User: The target is a PadR family transcriptional regulator from Gemmatimonadota, possibly just one domain of it, and the binder is an antibody Fv.
Target sequence: MKKRLAGFEELVLLATGSLGEEAYGVTVQQRLEAETGSAVALGAVYAVLDRLERKGYVRSAWGEATPRRGGRRKRMFRVTAPGVTALRAMGRIRSRLALLHRDQT
Starting antibody: VH: EVQLVESGGGLVQPGGSLRLSCATSGYTFSNLRMHWMRQAPGKGLEWVAGIGTLGGTTSYADSVKGRFTISVDKSKNTLYLQMNSLRAEDTAVYYCARSNFIIVLGIIILDVVWGQGTLVTVSS VL: DIQMTQSPSSLSASVGDRVTITCRASQDIEDFLNWYQQKPGKAPKLLIYYVNMLPSGVPSRFSGSGSGTDYTLTISSLQPEDFATYYCQQWDFYTYTFGAGTKVEIK

Backbone model:
Amino acid sequence: MKKRLAGFEELVLLATGSLGEEAYGVTVQQRLEAETGSAVALGAVYAVLDRLERKGYVRSAWGEATPRRGGRRKRMFRVTAPGVTALRAMGRIRSRLALLHRDQT
Amino acid sequence: EVQLVESGGGLVQPGGSLRLSCATSGYTFSNLRMHWMRQAPGKGLEWVAGIGTLGGTTSYADSVKGRFTISVDKSKNTLYLQMNSLRAEDTAVYYCARSNFIIVLGIIILDVVWGQGTLVTVSS
Amino acid sequence: DIQMTQSPSSLSASVGDRVTITCRASQDIEDFLNWYQQKPGKAPKLLIYYVNMLPSGVPSRFSGSGSGTDYTLTISSLQPEDFATYYCQQWDFYTYTFGAGTKVEIK
């Protein structure tokens, strides 16, 4: 009950979920930059992903090396079942607040 | 409509090599994963290998690691499986498949499309 | 390598029967579990994904349940068109593993 997402943590979790099986630091960063129109530091993305993993909202594993990355392995991320639940709960809150705004216009 | 068409199957001797192709139509490659699955005659399904079209991340079943290589040519919308050091137990119908997993508005969506398969026979 | 143990290997049932198929993973797969239906001579078809989600066009008599390592496919009222082989499949992180399959025969 007290594990609410900070605003940037929610954005990182949303971006990770939208990438499905292809989420790692650079792809999460690129998705966030594309959708927000603002620069996002890669280090901040990894710090948040680590925090989300400690909270149980994502899990990580090392993928196989890719030739284009000099053969280095990528740390891949996936939203857990608790993470999906957290995203749904926050989405309901956001939708309710948005409906209040639409009703005033 | 998404269509996946496998080709390149045939008869090959143990220790030989074969390259399978999977032509895709009805979409361009994007943020997806592509897979090879196989089914030996009269047996169950087995996943063989997968590749992400965004980052090129590959994965392999233990039974084929070091012998098989999955790859994608985005310019040709084609998935490949290079099979080396073939063994009798590699005899199967090989299917390609496309999966698209996303979480949208707190909803989990998975879509999986399979091809029709191509037969590989490894026999003396 | 995650192993999927599926049971039973085959069963026979009458139209209208409730059918239950189980699948056990060698480790927690975090609800990344699909069920496929395959009819003779055809490619497999995704029947249920993420434990209990039904793709569009799949009849509501199919349902899934479970968590952790233990998962179940249920057909609430078996129909003649449900004659097929059913496979569970895990997809927790990049590697997939299928169960050995359950052949359902209609009496």
What is the site like?

Model: It spans helices, strands and loops of the target, including the acidic loop residues E21 and E22, the strand arginines R59 and R78, and a helix carrying V84, L87 and R88. Numbering runs sequentially along each chain, without an antibody numbering scheme. Every structure and outcome here is a prediction, and none is measured.

User: What does heavy-chain N31P + light-chain E30Q do?

Model: The pair is predicted to improve binding. In CDR-H1, asparagine only grazes the target, whereas proline rests against target L19 and E22. In CDR-L1, glutamine trades contact with target R59 for a hydrogen bond to the target A81 backbone, which its amide can donate and glutamate cannot. Either may contribute, and both enter the parent sequence, the best design so far.

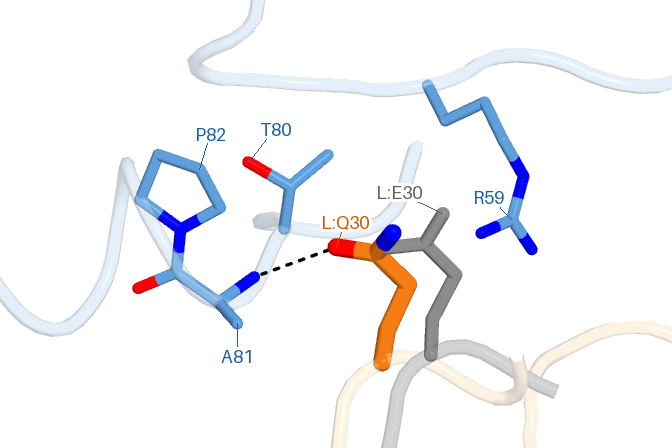
Light-chain E30Q is shown near target R59 and A81, with the old side chain gray, the new one orange and target residues blue. In every panel, a dashed line is a polar contact in that particular model; only those that persist from model to model count as bonds in the text.

User: And heavy-chain R33Y + F101Y?

Model: This variant is expected to hurt. Tyrosine at 33 still touches target E21 but cannot keep arginine's salt bridge to E22, a plausible cost beside an acidic loop. Tyrosine at 101, in CDR-H3, retains phenylalanine's contacts with target G20 and R78 but loses E21. The parent sequence stays.

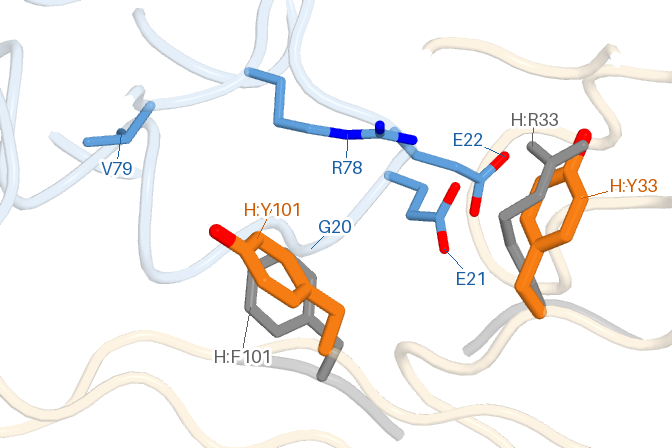
Heavy-chain R33Y + F101Y is shown with target G20, E21, E22 and R78.

User: What about heavy-chain S99D + F101L?

Model: Predicted binding is greatly reduced, and the variant is dropped. No reliable complex emerges, so explanations are tentative. Aspartate may be repelled by target E21, which serine lightly touches, and leucine lacks the flat ring that lies against target G20, E21 and R78.

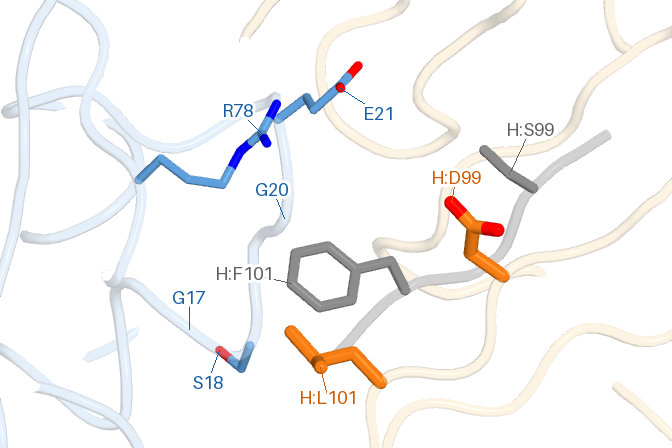
Heavy-chain S99D + F101L appears with target G20, E21 and R78.

User: How does heavy-chain G52N + L54I + light-chain D92F fare?

Model: It is expected to reduce affinity and is set aside, its placement uncertain. In the parent sequence, CDR-H2 G52 lies near target E22, and L54 meets target E22 and T27. In CDR-L3, D92 forms a salt bridge with target R59 that phenylalanine cannot make. The individual effects remain unresolved.

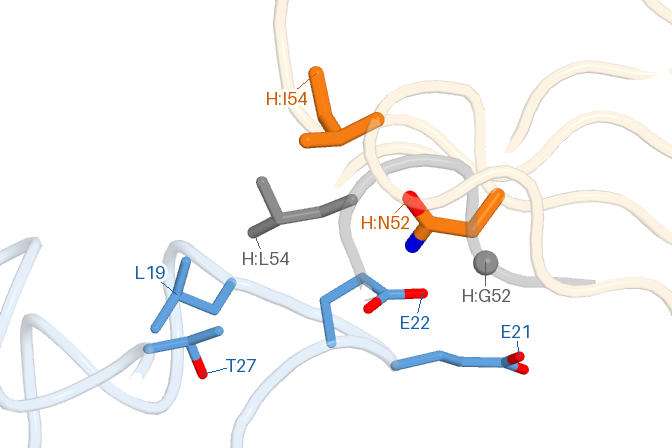
Heavy-chain G52N + L54I is drawn beside target E21, E22 and T27.

User: What happens with heavy-chain L54Y + G55W?

Model: Predicted binding is essentially unchanged. Tyrosine keeps leucine's contact with target T27 but not E22. Tryptophan covers target Y24, V26 and T27, while glycine's backbone hydrogen bond to E22 disappears. Added surface may simply offset lost contacts, and the parent sequence stands.

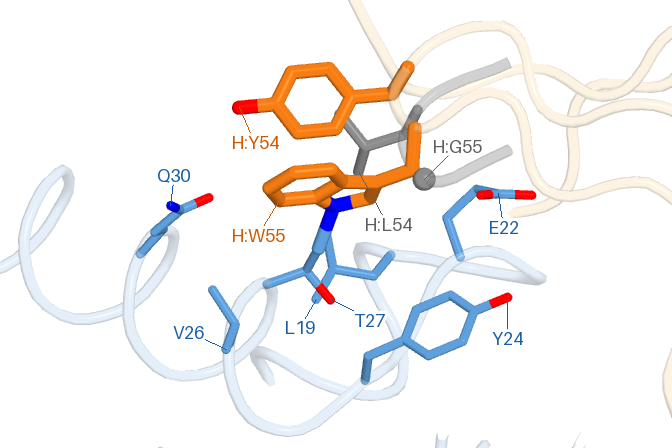
Heavy-chain L54Y + G55W is shown with target E22, Y24, V26 and T27.

User: And heavy-chain G106Q + light-chain Y96F?

Model: The combination is predicted to impair binding and is not kept. Glutamine in CDR-H3 preserves glycine's backbone hydrogen bond to target R88 and leans on that residue. Phenylalanine, lacking tyrosine's hydroxyl, loses the hydrogen bond to target E21. That may be the cost, although hydrogen bonds to the target G17 and A81 backbones vanish too.

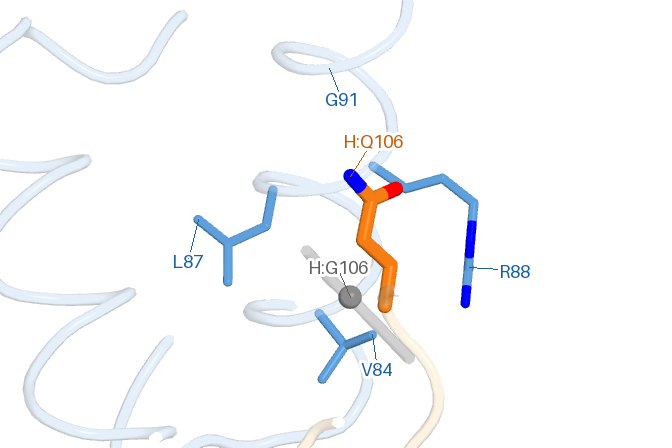
Heavy-chain G106Q appears near target V84, L87 and R88.

User: What of heavy-chain G106M + light-chain Y94I?

Model: This is expected to hurt badly, so neither is adopted. In the parent sequence, the glycine backbone bonds to target R88, and the tyrosine lies against target W62 and G63. The variant cannot be placed reliably, leaving the cause unclear.

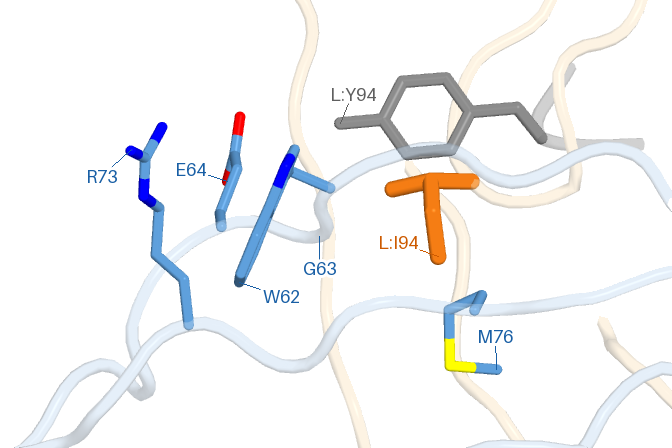
Light-chain Y94I is drawn with target W62, G63 and M76.

User: How about heavy-chain G52K + T57R + light-chain D92Y?

Model: They are predicted to destabilize the complex severely and are discarded. There is no dependable structure, but lysine may crowd the space glycine leaves near target E22, and arginine replaces a compact threonine touching target M76. Tyrosine also rules out the salt bridge to target R59.

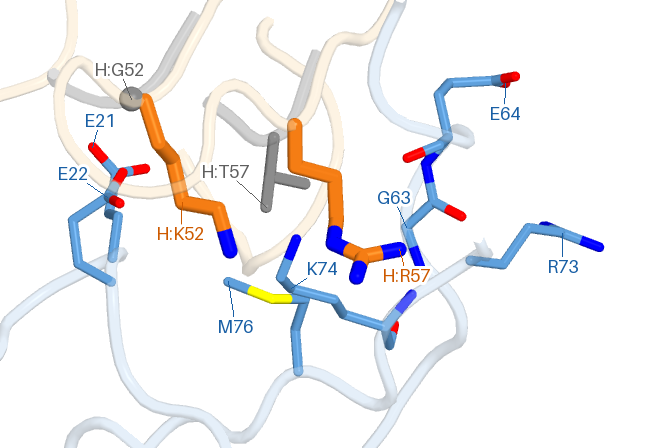
Heavy-chain G52K + T57R, laid onto the parent sequence's pose, is shown with target E22, K74 and M76.

User: And heavy-chain I103V + light-chain F32L?

Model: Predicted binding is sharply reduced, and the parent sequence remains. The original isoleucine touches target G17 and V79 and shares a backbone hydrogen bond with G17, while the phenylalanine rests on target R78. Losing an aromatic face against arginine could matter, but without a trustworthy model that is conjecture.

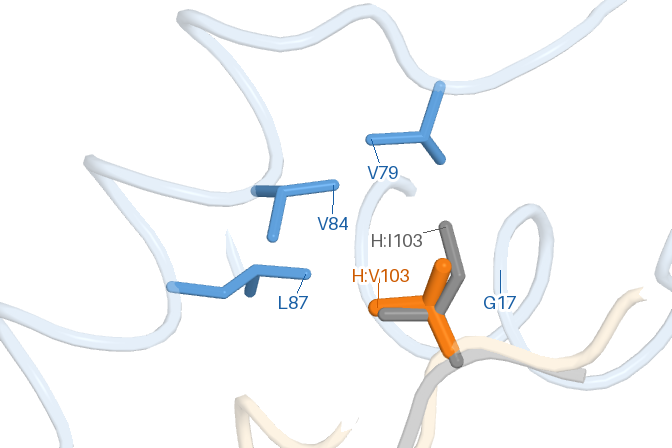
Heavy-chain I103V appears among target G17, V79, V84 and L87.

User: What does light-chain Q30E + F93L do?

Model: It is expected to reduce affinity and is not retained. Restoring glutamate removes the hydrogen bond to the target A81 backbone. Phenylalanine spans target R59 to A61 and M76 to R78, whereas leucine reaches only A61, M76 and R78, suggesting it covers these strands less well.

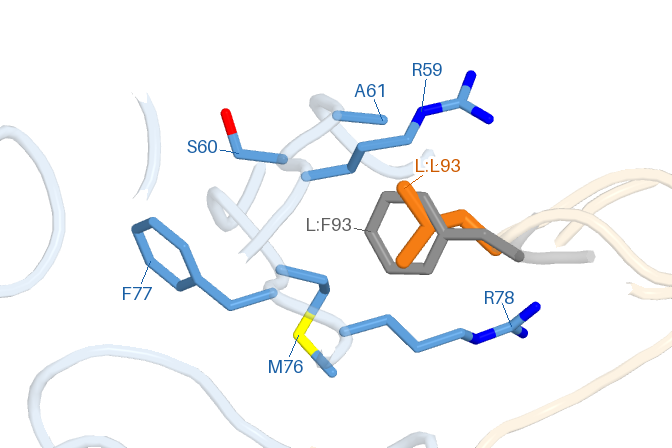
Light-chain F93L is shown against target R59 to A61 and M76 to R78.

User: What about heavy-chain P31S + I102S?

Model: This pair is expected to help, and both join the parent sequence. Serine at 31 loosens proline's contacts with target L19 and E22. Serine at 102 settles against target S18, which isoleucine only brushes, and heavy-chain R33 gains a salt bridge to target E21. Small polar side chains may let the loops seat better.

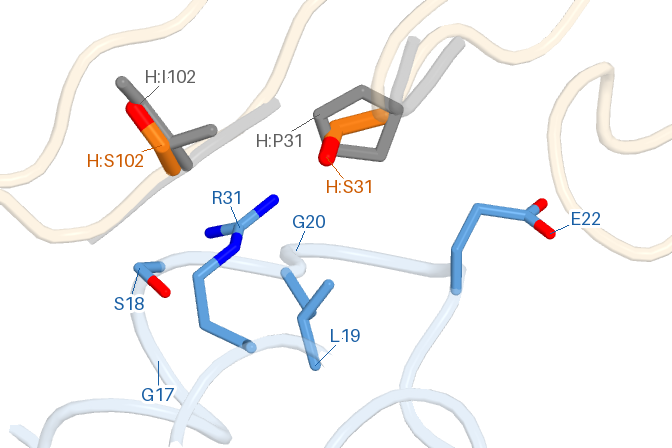
Heavy-chain P31S + I102S is drawn with target S18, L19 and E22.

User: And heavy-chain T53L + G56P + light-chain Y94I?

Model: Predicted binding is about the same, so the parent sequence stays. The heavy-chain positions lose only faint contacts with target E22. In this parent sequence, the tyrosine touches target E21 and M76 and bonds to the E21 backbone, while isoleucine merely skims the surface. Tyrosine therefore seems dispensable, which hints that heavy-chain G106M mattered more in the earlier pairing, though the background differs.

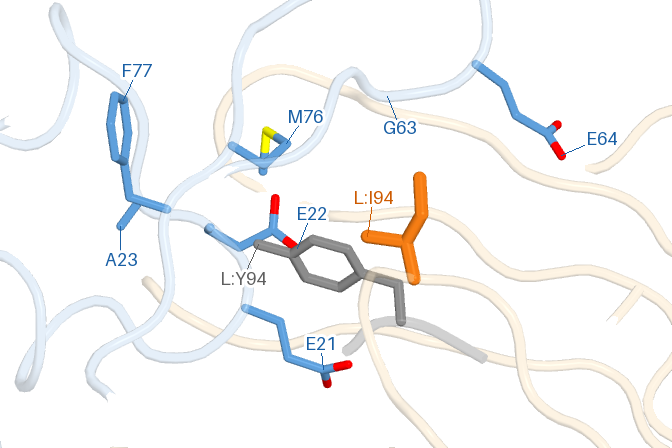
Light-chain Y94I appears near target E21, G63, E64 and M76.

User: How does heavy-chain G55S + F101Y + light-chain Y94R fare?

Model: It is predicted to improve binding greatly, and all three are carried forward. Serine keeps the backbone hydrogen bond to target E22, adds a side-chain one and touches target Y24. Tyrosine at 101 leaves target R78 but stays on G20 and E21, now hydrogen bonding to E21. Arginine at 94 gives up the old contacts with target E21 and M76 and makes no lasting new ones. Hydroxyls suit carboxylates, but the antibody also shifts position, so no single replacement earns the credit.

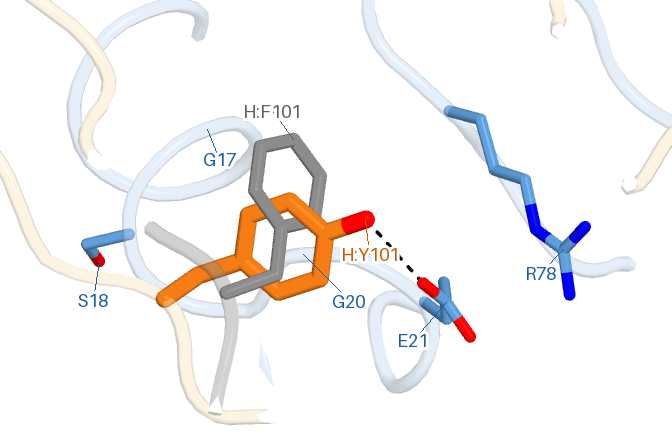
Heavy-chain F101Y is shown with target G20, E21 and R78.

User: What happens with heavy-chain L32R + I108W + light-chain W91K?

Model: The variant is expected to hurt substantially and is dropped. Position 32 hardly engages target E22 either way. Tryptophan at 108 keeps target V79 but exchanges L87 for V84. Lysine gains a salt bridge to target E21 and keeps the backbone bond to R78, yet loses the indole's packing against both. Heavy-chain Y101 also loses its E21 hydrogen bond. The new charge pair apparently cannot compensate.

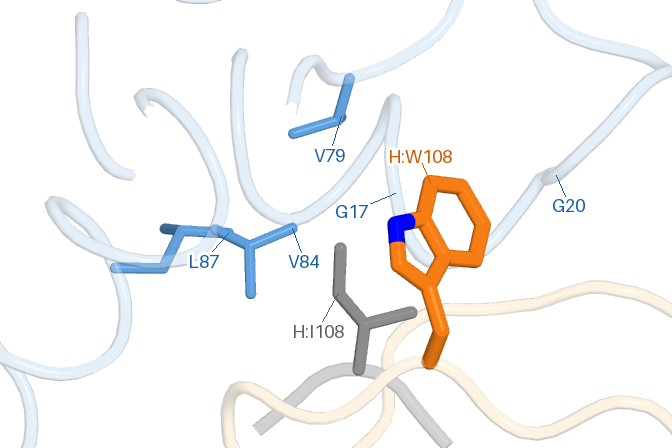
Heavy-chain I108W is drawn beside target V79, V84 and L87.

User: And heavy-chain Y101G + G106R + light-chain F93W?

Model: Predicted binding is heavily reduced, with the antibody repositioned, and none is kept. Glycine abandons target G20 and E21 for a backbone bond to target R31. Arginine trades the backbone bond with target R88 for a salt bridge to E10, but sits close to the like-charged R94. Tryptophan misses target R59 and F77, which phenylalanine reaches. Each could contribute.

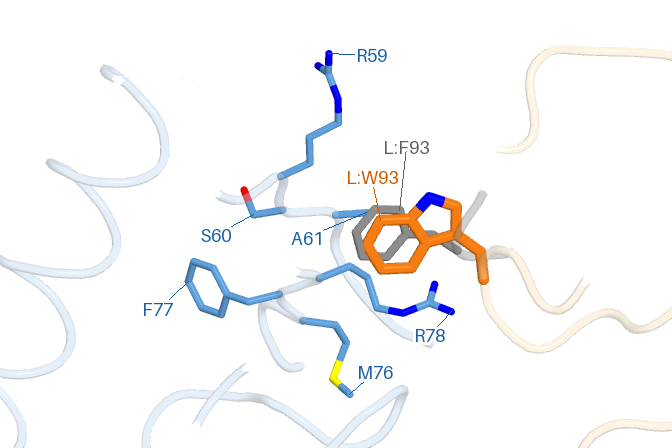
Light-chain F93W appears with target R59, A61, F77 and R78.

User: What about heavy-chain M34L + I103V + G106N?

Model: Together they are predicted to stabilize the complex, and they enter the parent sequence. Position 34 makes no persistent target contact before or after. Valine keeps target S18 but releases L14 and G17. Asparagine replaces glycine's backbone bond to target R88 with hydrogen bonds to target E10, R94 and the L87 backbone, and nestles against L14, L87 and G91. A neutral amide both donates and accepts, which probably suits this mixed-charge patch, though its effect is not isolated.

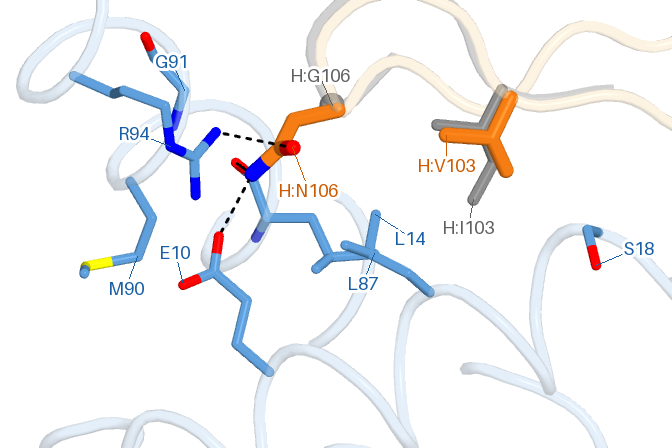
Heavy-chain I103V + G106N is shown with target E10, L14, S18, L87 and R94.

User: How about light-chain Q30D + M53S + F93E?

Model: This is expected to reduce affinity drastically and is not adopted. Aspartate turns a hydrogen bond with target R59 into a salt bridge and reaches target T80 and A81. However, serine in CDR-L2 loses methionine's contacts with target V84 and R88, and glutamate at 93 forfeits the strand surface, just grazing target R78. Lost packing likely outweighs the added charge pairing.

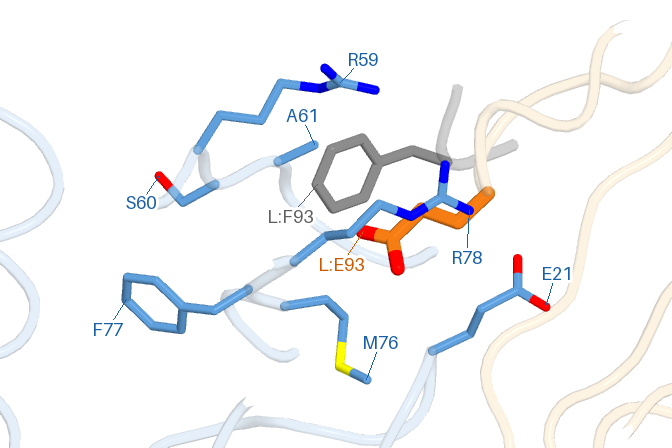
Light-chain F93E is drawn against target R59, A61, M76 and R78.

User: And heavy-chain I108P + light-chain F93L?

Model: The pair is predicted to impair binding severely, leaving the parent sequence in place. Isoleucine fits against target G17, V79 and L87, whereas proline only brushes V84 and R88 and may distort CDR-H3. Leucine loses target M76 and F77, again covering less than phenylalanine.

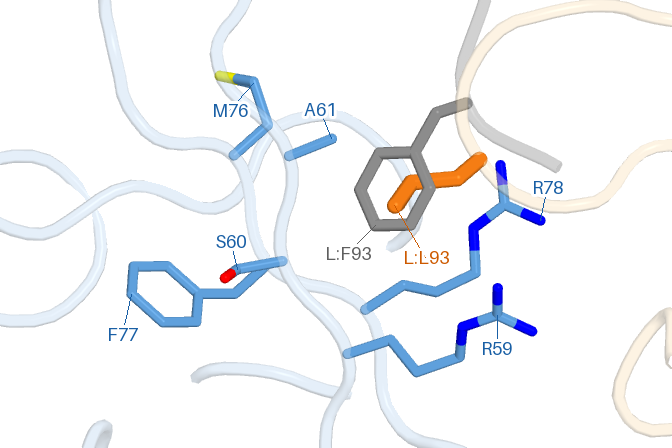
Light-chain F93L appears with target R59, M76, F77 and R78.

User: Which design is best overall?

Model: The one carrying heavy-chain N31S + M34L + G55S + F101Y + I102S + I103V + G106N and light-chain E30Q + Y94R. Its predicted binding is greatly improved over the start, and its interface is modelled with confidence.
Final sequence: VH: EVQLVESGGGLVQPGGSLRLSCATSGYTFSSLRLHWMRQAPGKGLEWVAGIGTLSGTTSYADSVKGRFTISVDKSKNTLYLQMNSLRAEDTAVYYCARSNYSVVLNIIILDVVWGQGTLVTVSS VL: DIQMTQSPSSLSASVGDRVTITCRASQDIQDFLNWYQQKPGKAPKLLIYYVNMLPSGVPSRFSGSGSGTDYTLTISSLQPEDFATYYCQQWDFRTYTFGAGTKVEIK

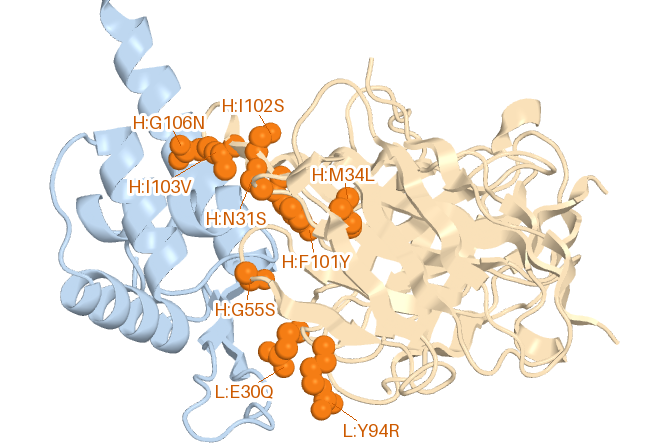
The whole final complex is shown with the target pale blue, the binder pale orange and side chains differing from the start as orange spheres.

User: What does this target want from a binder?

Model: At target E21 and E22, the predictions favor a positive charge and hydrogen-bond donors: heavy-chain R33, S55 and Y101, and light-chain Y96. On the strands around target R59 and R78, they favor aromatic rings at light-chain F32, W91 and F93, with a neutral amide at Q30. Hydrophobic heavy-chain I108 and light-chain M53 cover the target V79, V84 and L87 surface, and heavy-chain N106 offers a compact amide between target E10 and R94. Light-chain 94 appears more tolerant.

The predictions argue against replacing light-chain F93, trading aromatic packing for charge, removing donors from the acidic loop or putting tryptophan or proline at heavy-chain 108. Enlarging heavy-chain G52 and losing light-chain D92 are also disfavored, although they only occur together. Since every variant combines replacements, these preferences for individual positions remain inferences.